# Tuning a minibinder against YbeY

The target is the bacterial endoribonuclease YbeY.

Target sequence: MSDNTFSLSSTIAHYPTFPYREMKDAILGKKYELSVAFVGTARAQKLNVAYRQKTYVPNVLSFPLDDAHGEIYLCPEIAYPEAKDFNLTKDGYIAFLFIHGLLHLKGHDHGATMEALEQRYMKRFNIA

Starting binder sequence: MSLYEKFKKVIKEVSDPEDRLREARKLLREAEKNAKDNPNDKEKLKEYKEVFREFYYYVLADRV

All structures and binding outcomes here are computed predictions, and none has been measured.

## Y48F/R53L/F55L/R63Q

Q: Is the Y48F/R53L/F55L/R63Q mutant predicted to bind more strongly or more weakly than the starting binder?

A: More weakly. The substitutions remove a hydroxyl, an aromatic ring and positive charge from the binder's third helix and tail. Neither design docks convincingly, so contacts cannot explain the drop. The starting binder remains the reference, the design to beat.

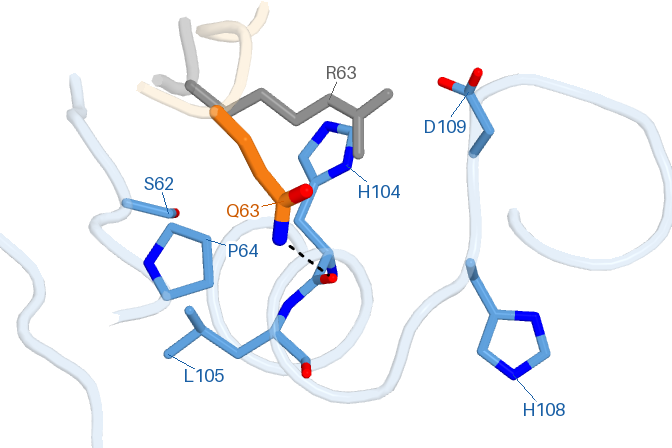
Binder substitution R63Q near the target's S62, H104 and D109, with the old side chain gray, the new one orange and target residues blue. These views use one predicted model apiece and draw its polar contacts as dashes; some don't hold up in repeat predictions, and the text doesn't count them.

## E32K/F55Y

Q: With E32K/F55Y, would the modelled binder hold the target more firmly?

A: Yes, more firmly, and a credible pose appears. K32, on the binder's second helix, hydrogen bonds to the target's N87. Y55, on the third, lies against the target's D85 and F86 and hydrogen bonds to D85. Reversing a negative charge and adding a hydroxyl both plausibly suit this acidic patch, though their effects are not separated. This mutant becomes the reference.

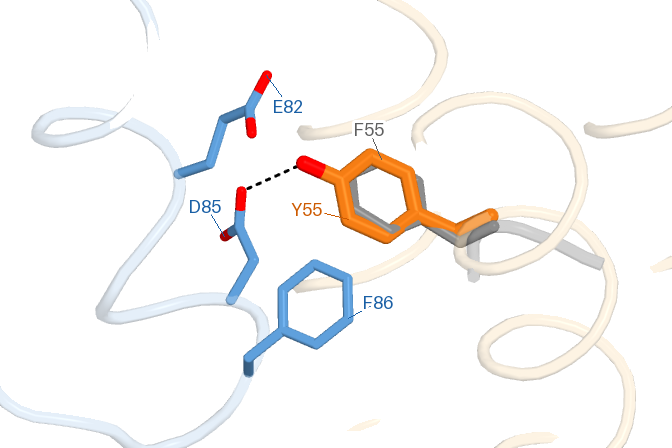
F55Y with the target's E82, D85 and F86.

## K32M/D62E

Q: What does K32M/D62E do to predicted binding?

A: Binding weakens, and the pose becomes uncertain. Methionine cannot replace the hydrogen bond from the binder's K32 to the target's N87. Glutamate lengthens the side chain at binder position 62, where the reference has a backbone hydrogen bond with the target's R52. Either change could matter, and neither is kept.

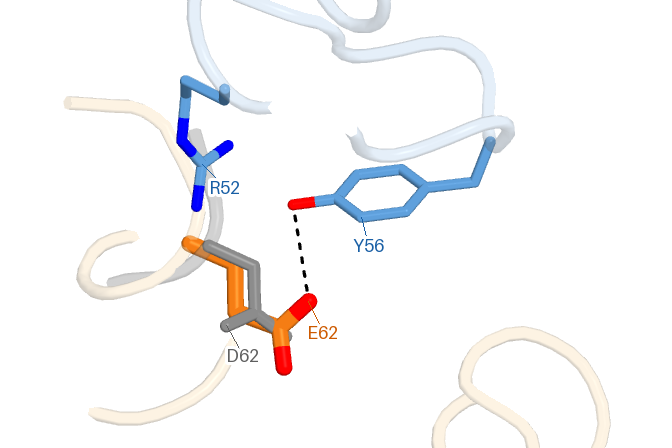
D62E beside the target's R52 and Y56.

## V64D

Q: In which direction is V64D expected to shift affinity?

A: Upward. The binder's terminal valine only grazes the target's R52 and S62, and the aspartate makes no lasting contact, so contacts do not explain the gain. A charged residue may simply suit an exposed chain end better than a greasy one. D64 joins the reference.

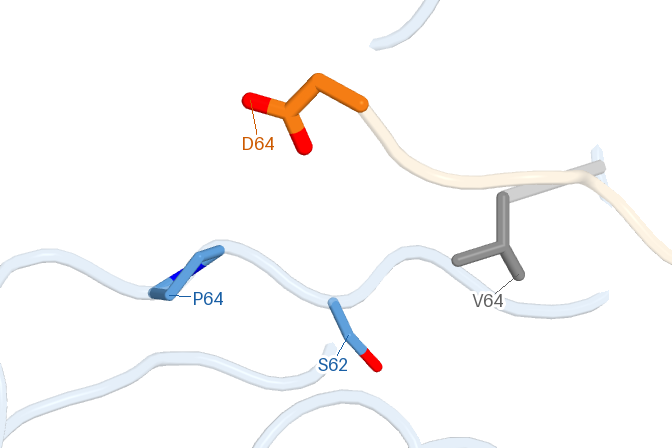
V64D near the target's S62 and P64, with the old binder overlaid on the new pose.

## F52M/D64V

Q: Is F52M/D64V tolerated without loss of predicted affinity?

A: No, affinity falls. At binder position 52, in the third helix, methionine rests on the target's F86 as phenylalanine does. V64 again brushes the target's R52 and S62. Undoing the previous gain could account for the loss, leaving the cost of F52M unclear. The reference stands.

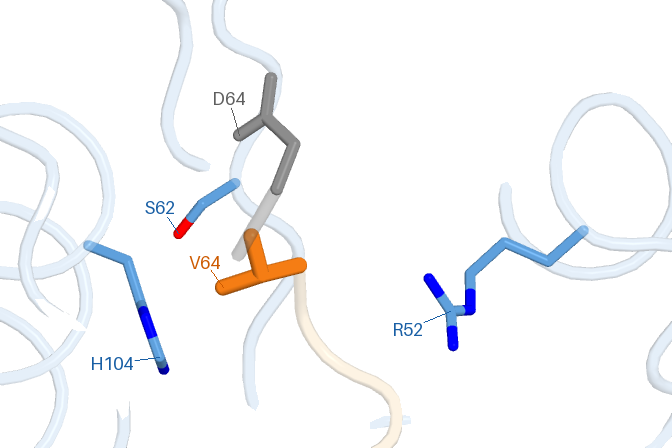
D64V near the target's R52, S62 and H104, with the old binder overlaid on the new pose.

## R25M/Y56R/A61G

Q: How would R25M/Y56R/A61G change the binder's modelled engagement with the target?

A: It weakens engagement. The binder's R25 and Y55 lose their salt bridge and hydrogen bond, respectively, to the target's D85. Arginine at binder position 56 turns tyrosine's hydrogen bond to the target's E118 into a salt bridge and still touches F86 and E115, but leaves F96. G61, like the alanine, makes only glancing contact. The combined losses may outweigh the new charge pairing, and the mutant is dropped.

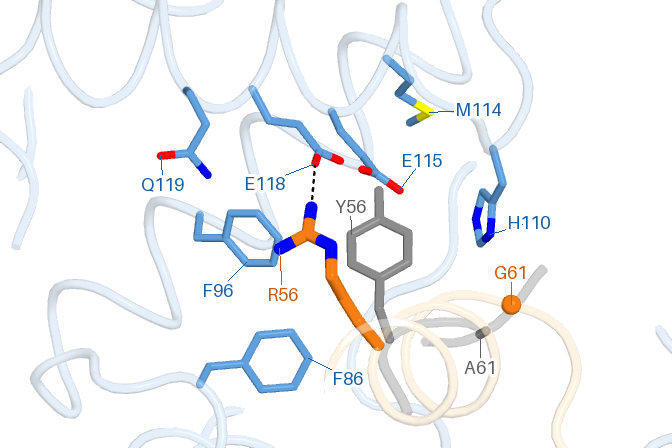
Y56R and A61G among the target's F86, F96, H110, E115 and E118.

## L28Q/R63I

Q: Does the prediction make L28Q/R63I a stronger or weaker binder than the reference?

A: A weaker one, with no reliable pose. In the reference, the binder's L28 leans on the target's D85 from the second helix, while R63 in the tail has no consistent partner. Glutamine makes the former polar and isoleucine strips the latter's charge. The contacts do not reveal which matters, and the reference is unchanged.

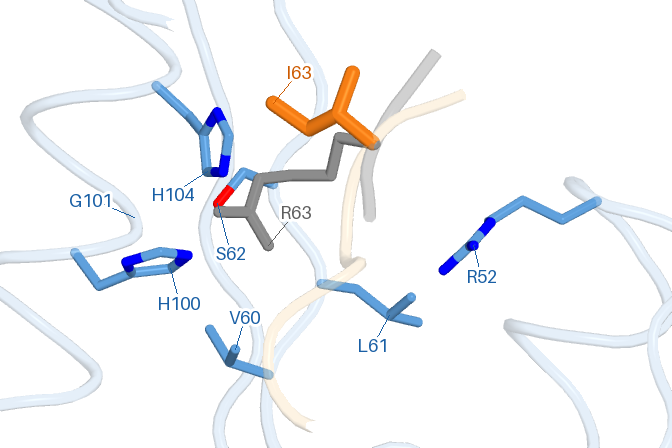
R63I near the target's R52, V60, H100 and H104.

## R25Y/Y55K/Y56R/A61K

Q: Would a binder carrying R25Y/Y55K/Y56R/A61K be expected to grip the target more firmly?

A: No, far less firmly, and it no longer docks convincingly. The mutant gives up the binder's R25 salt bridge to the target's D85, along with the Y55 and Y56 rings that lie on the target's F86. It also puts a long lysine where the binder's small A61 skims the surface. So much reshaping probably disrupts the fit, though no single substitution can be blamed. All are discarded.

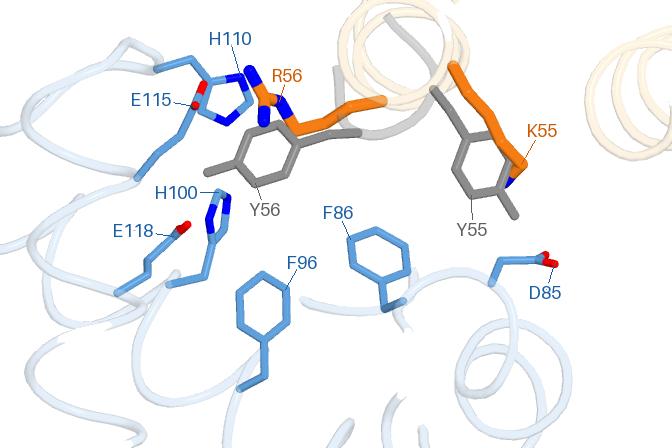
Y56R and Y55K with the target's D85, F86, E115 and E118, the mutant overlaid on the earlier design's pose.

## A24V/Y56R/V59I

Q: What consequence does A24V/Y56R/V59I have for computed binding?

A: Binding becomes stronger. The binder's R56 keeps tyrosine's packing against the target's F86, F96 and E115, and forms salt bridges with E115 and E118. Arginine seems well suited here, with a nonpolar stem for the rings and a charged tip for the acids. The binder's I59 sits on F86 as valine does, A61 settles against the target's H110, and position 24 stays out of contact. Since Y56R also appears in weaker mutants, its neighbours probably matter. All three substitutions enter the reference.

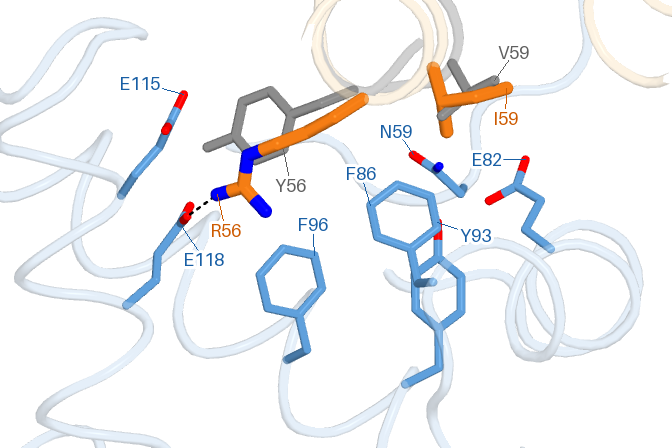
Y56R and V59I with the target's E82, F86, F96, E115 and E118.

## R29K/K32N/Y55R/A61E

Q: Which way should R29K/K32N/Y55R/A61E move predicted affinity?

A: Sharply downward, leaving no trustworthy pose. Every altered position touches the target in the reference: the binder's R29 forms a salt bridge with D85, K32 bonds to N87, Y55 lies on D85 and F86, and A61 meets H110. Losing the ring at 55 or crowding position 61 may hurt, as both also feature in the previous large drop. The reference is retained.

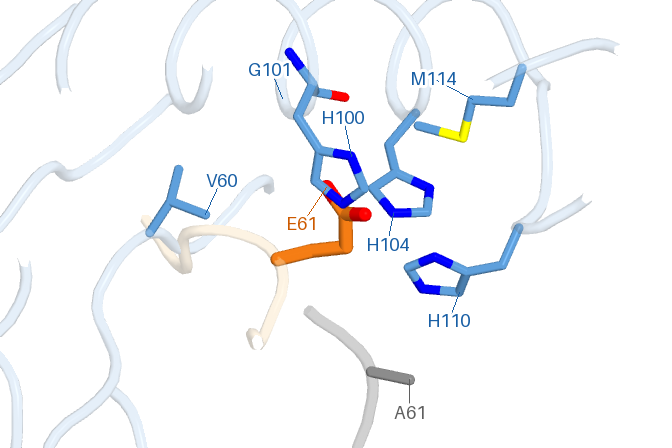
A61E near the target's H100, H104 and H110, the mutant overlaid on the earlier design's pose.

## R56N

Q: Can the binder take R56N without losing predicted affinity?

A: No, the loss is large and the docking becomes uncertain. This lone substitution shows how much rests on binder position 56. Tyrosine and arginine both span the target's F86, F96, E115 and E118, whereas asparagine is probably too short and polar to cover the rings and reach the acids. R56 stays.

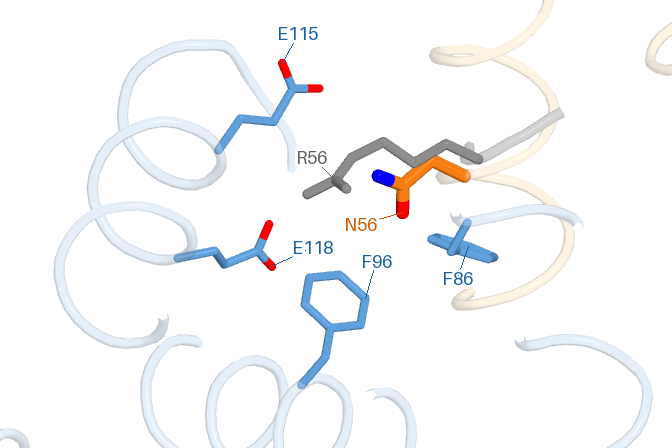
R56N facing the target's F86, F96, E115 and E118.

## S2T/L21Y/L28N/L45Q

Q: How does S2T/L21Y/L28N/L45Q alter engagement in the model?

A: It strengthens engagement. On the binder's second helix, Y21 hydrogen bonds to the target's E82 where leucine has no partner, while N28 loosens leucine's contact with the target's D85. The binder's R25 and K32 gain hydrogen bonds to the target backbone at P81 and K84, respectively. Binder positions 2 and 45 remain out of contact. The richer polar network is a plausible cause, and the whole set is carried forward.

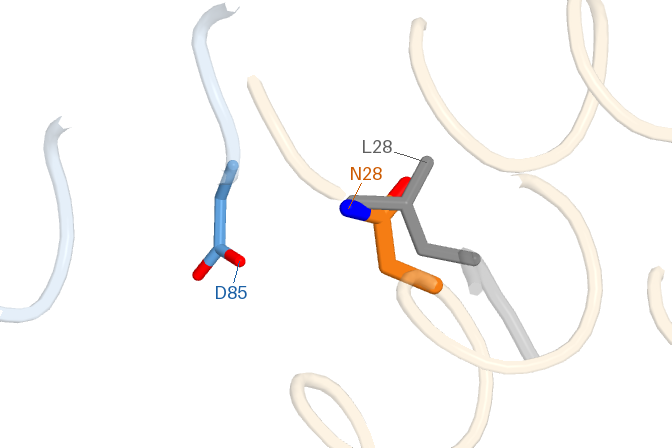
L28N beside the target's D85.

## N40K/A61G

Q: Is N40K/A61G computed to be a stronger or weaker binder than the reference?

A: Neither; it binds about equally. Binder position 40 is in a loop and has no steady contact either way. G61 only brushes the target's Y56 and H110, so alanine's packing on H110 appears to be worth little. The reference stays as it is.

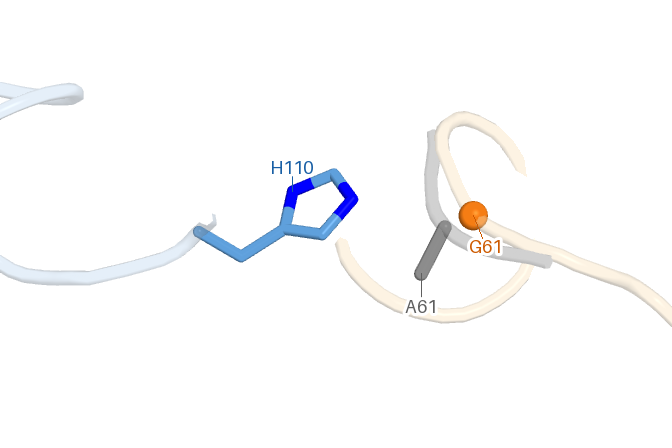
A61G next to the target's H110.

## K32A

Q: Would K32A give the binder a firmer predicted hold?

A: No, about as firm as before. Alanine gives up the lysine's hydrogen bonds to the target's N87 and K84 backbone, and the binder's Y55 slips off the target's F86. Those bonds look dispensable in this design, perhaps because water competes well for a flexible, exposed lysine. With no gain, the reference keeps K32.

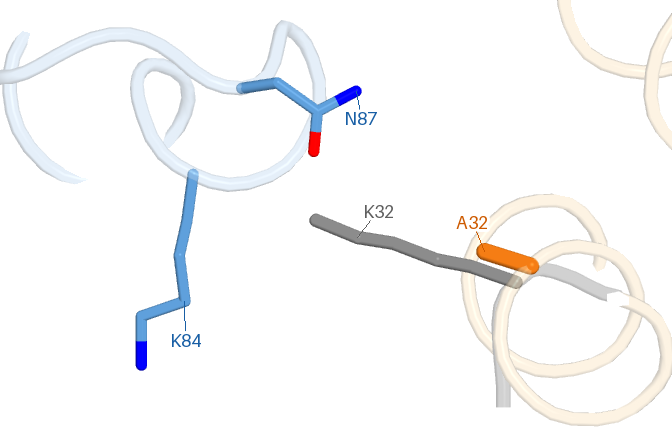
K32A with the target's K84 and N87.

## Y21K/R25A/Y55F

Q: What effect does Y21K/R25A/Y55F have on modelled binding?

A: Essentially none. The binder's K21 replaces a hydrogen bond to the target's E82 with a salt bridge. A25 surrenders arginine's links to the target's P81 and D85, and F55 loses its hydrogen bond to D85 but still lies against D85 and F86. The binder's K32 releases the target's K84 backbone, while R29 gains packing on D85. Gains and losses may cancel, and the mutant is not adopted.

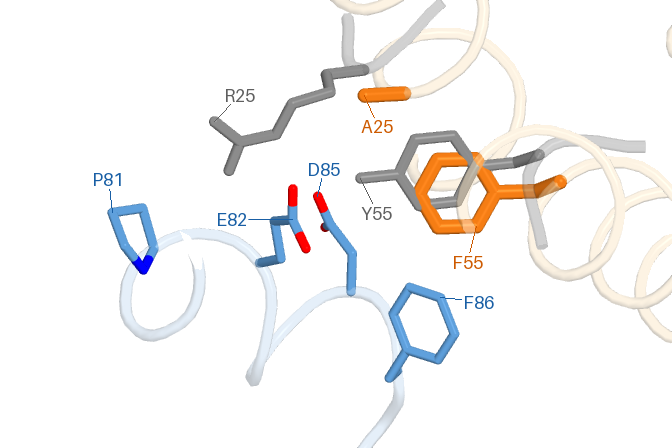
Y55F and R25A with the target's P81, E82, D85 and F86.

## I11K/R25M/K44A/A61G

Q: In which direction does I11K/R25M/K44A/A61G push expected affinity?

A: Upward. The binder's M25 only grazes the target's P81, E82 and D85, but R29, a helical turn away, takes over the hydrogen bond to the P81 backbone. It also packs on the target's K84 despite their like charges. The binder's G61 eases off the target's H110, Y55 leaves F86, and positions 11 and 44 make no steady contact. R29 may compensate for R25, but the contacts do not clearly explain a net gain. This becomes the reference.

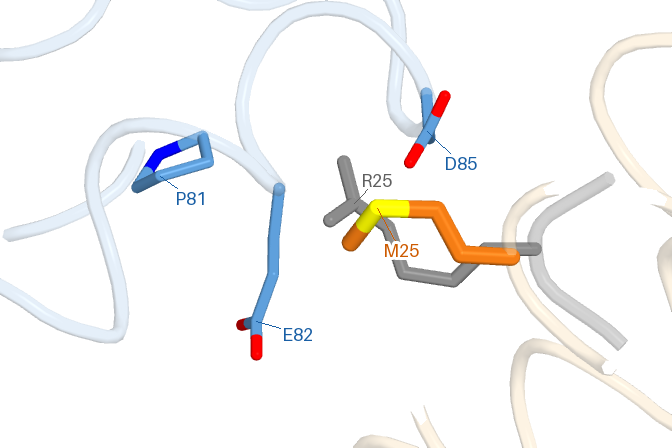
R25M beside the target's P81, E82 and D85.

## K32E/Y55F

Q: Is K32E/Y55F accepted without a drop in predicted affinity?

A: No, affinity drops. The binder's E32 loses lysine's bonds to the target's K84 and N87 and brings negative charge close to D85. F55 packs on the target's D85 and F86 without a hydrogen bond, and the binder's R29 comes away from K84. Since K32A and an earlier mutant containing Y55F are tolerated, repulsion is the likelier cause, though it is not isolated. Both substitutions are dropped.

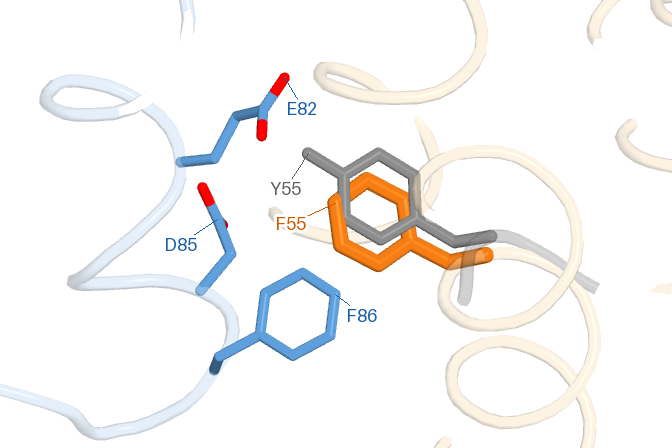
Y55F with the target's E82, D85 and F86.

## K6Q/K46E/E47D

Q: How would K6Q/K46E/E47D affect computed engagement?

A: It leaves engagement about the same. These positions, on the binder's first and third helices, have no steady contact with the target before or after. Charge changes away from the interface seem to matter little here, and the reference is kept.

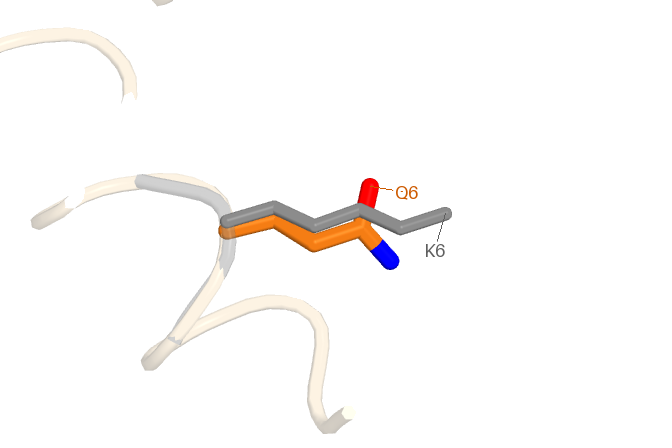
K6Q on the binder, with no target residue close enough to be drawn.

## What YbeY wants from a binder

The best design is the reference reached with I11K/R25M/K44A/A61G. It has a confident modelled interface and is predicted to bind far better than the start.

Final binder sequence: MTLYEKFKKVKKEVSDPEDRYREVMKLNREAKKNAKDNPNDKEAQKEYKEVFREYRYYILGDRD

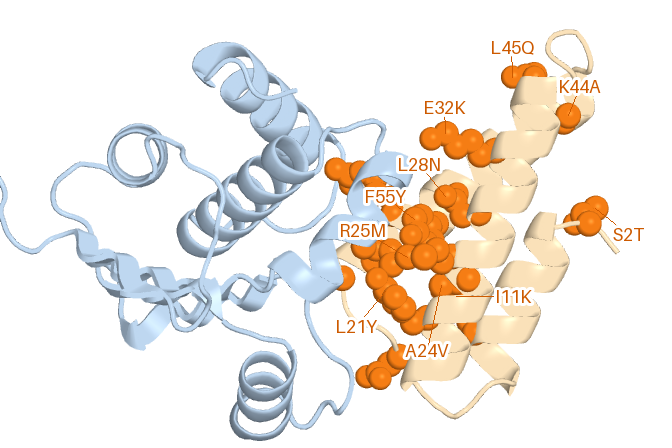
The final complex, with the target pale blue, the binder pale orange and side chains that differ from the start shown as orange spheres.

The predictions favor nonpolar cover for the target's F86, supplied by the binder's F52, R56, I59 and L60, with L60 also reaching the target's F96 and H100. The clearest need is a long side chain at binder position 56. Arginine there pairs with the target's E115 and E118, assisted at E115 by the binder's R53.

Along the target's P81 to N87 stretch, the predictions favor hydrogen bond donors and positive charge. The binder's Y21 meets E82, while R29 and Y55 engage D85. An aromatic ring at binder position 55 appears more important than its hydroxyl, and the arginine at 25 and lysine at 32 can each be spared in some backgrounds.

In the binder's tail, the modelled interface favors a small residue at 61 followed by charged ones: D62, R63 and D64 pair with the target's R52, E82 and K54, respectively.

The predictions argue against a short polar residue at binder position 56 and against valine in place of aspartate at 64. More tentatively, since these changes come only in combinations, they also discourage an acid at 32, a nonaromatic residue at 55 and a large charged one at 61.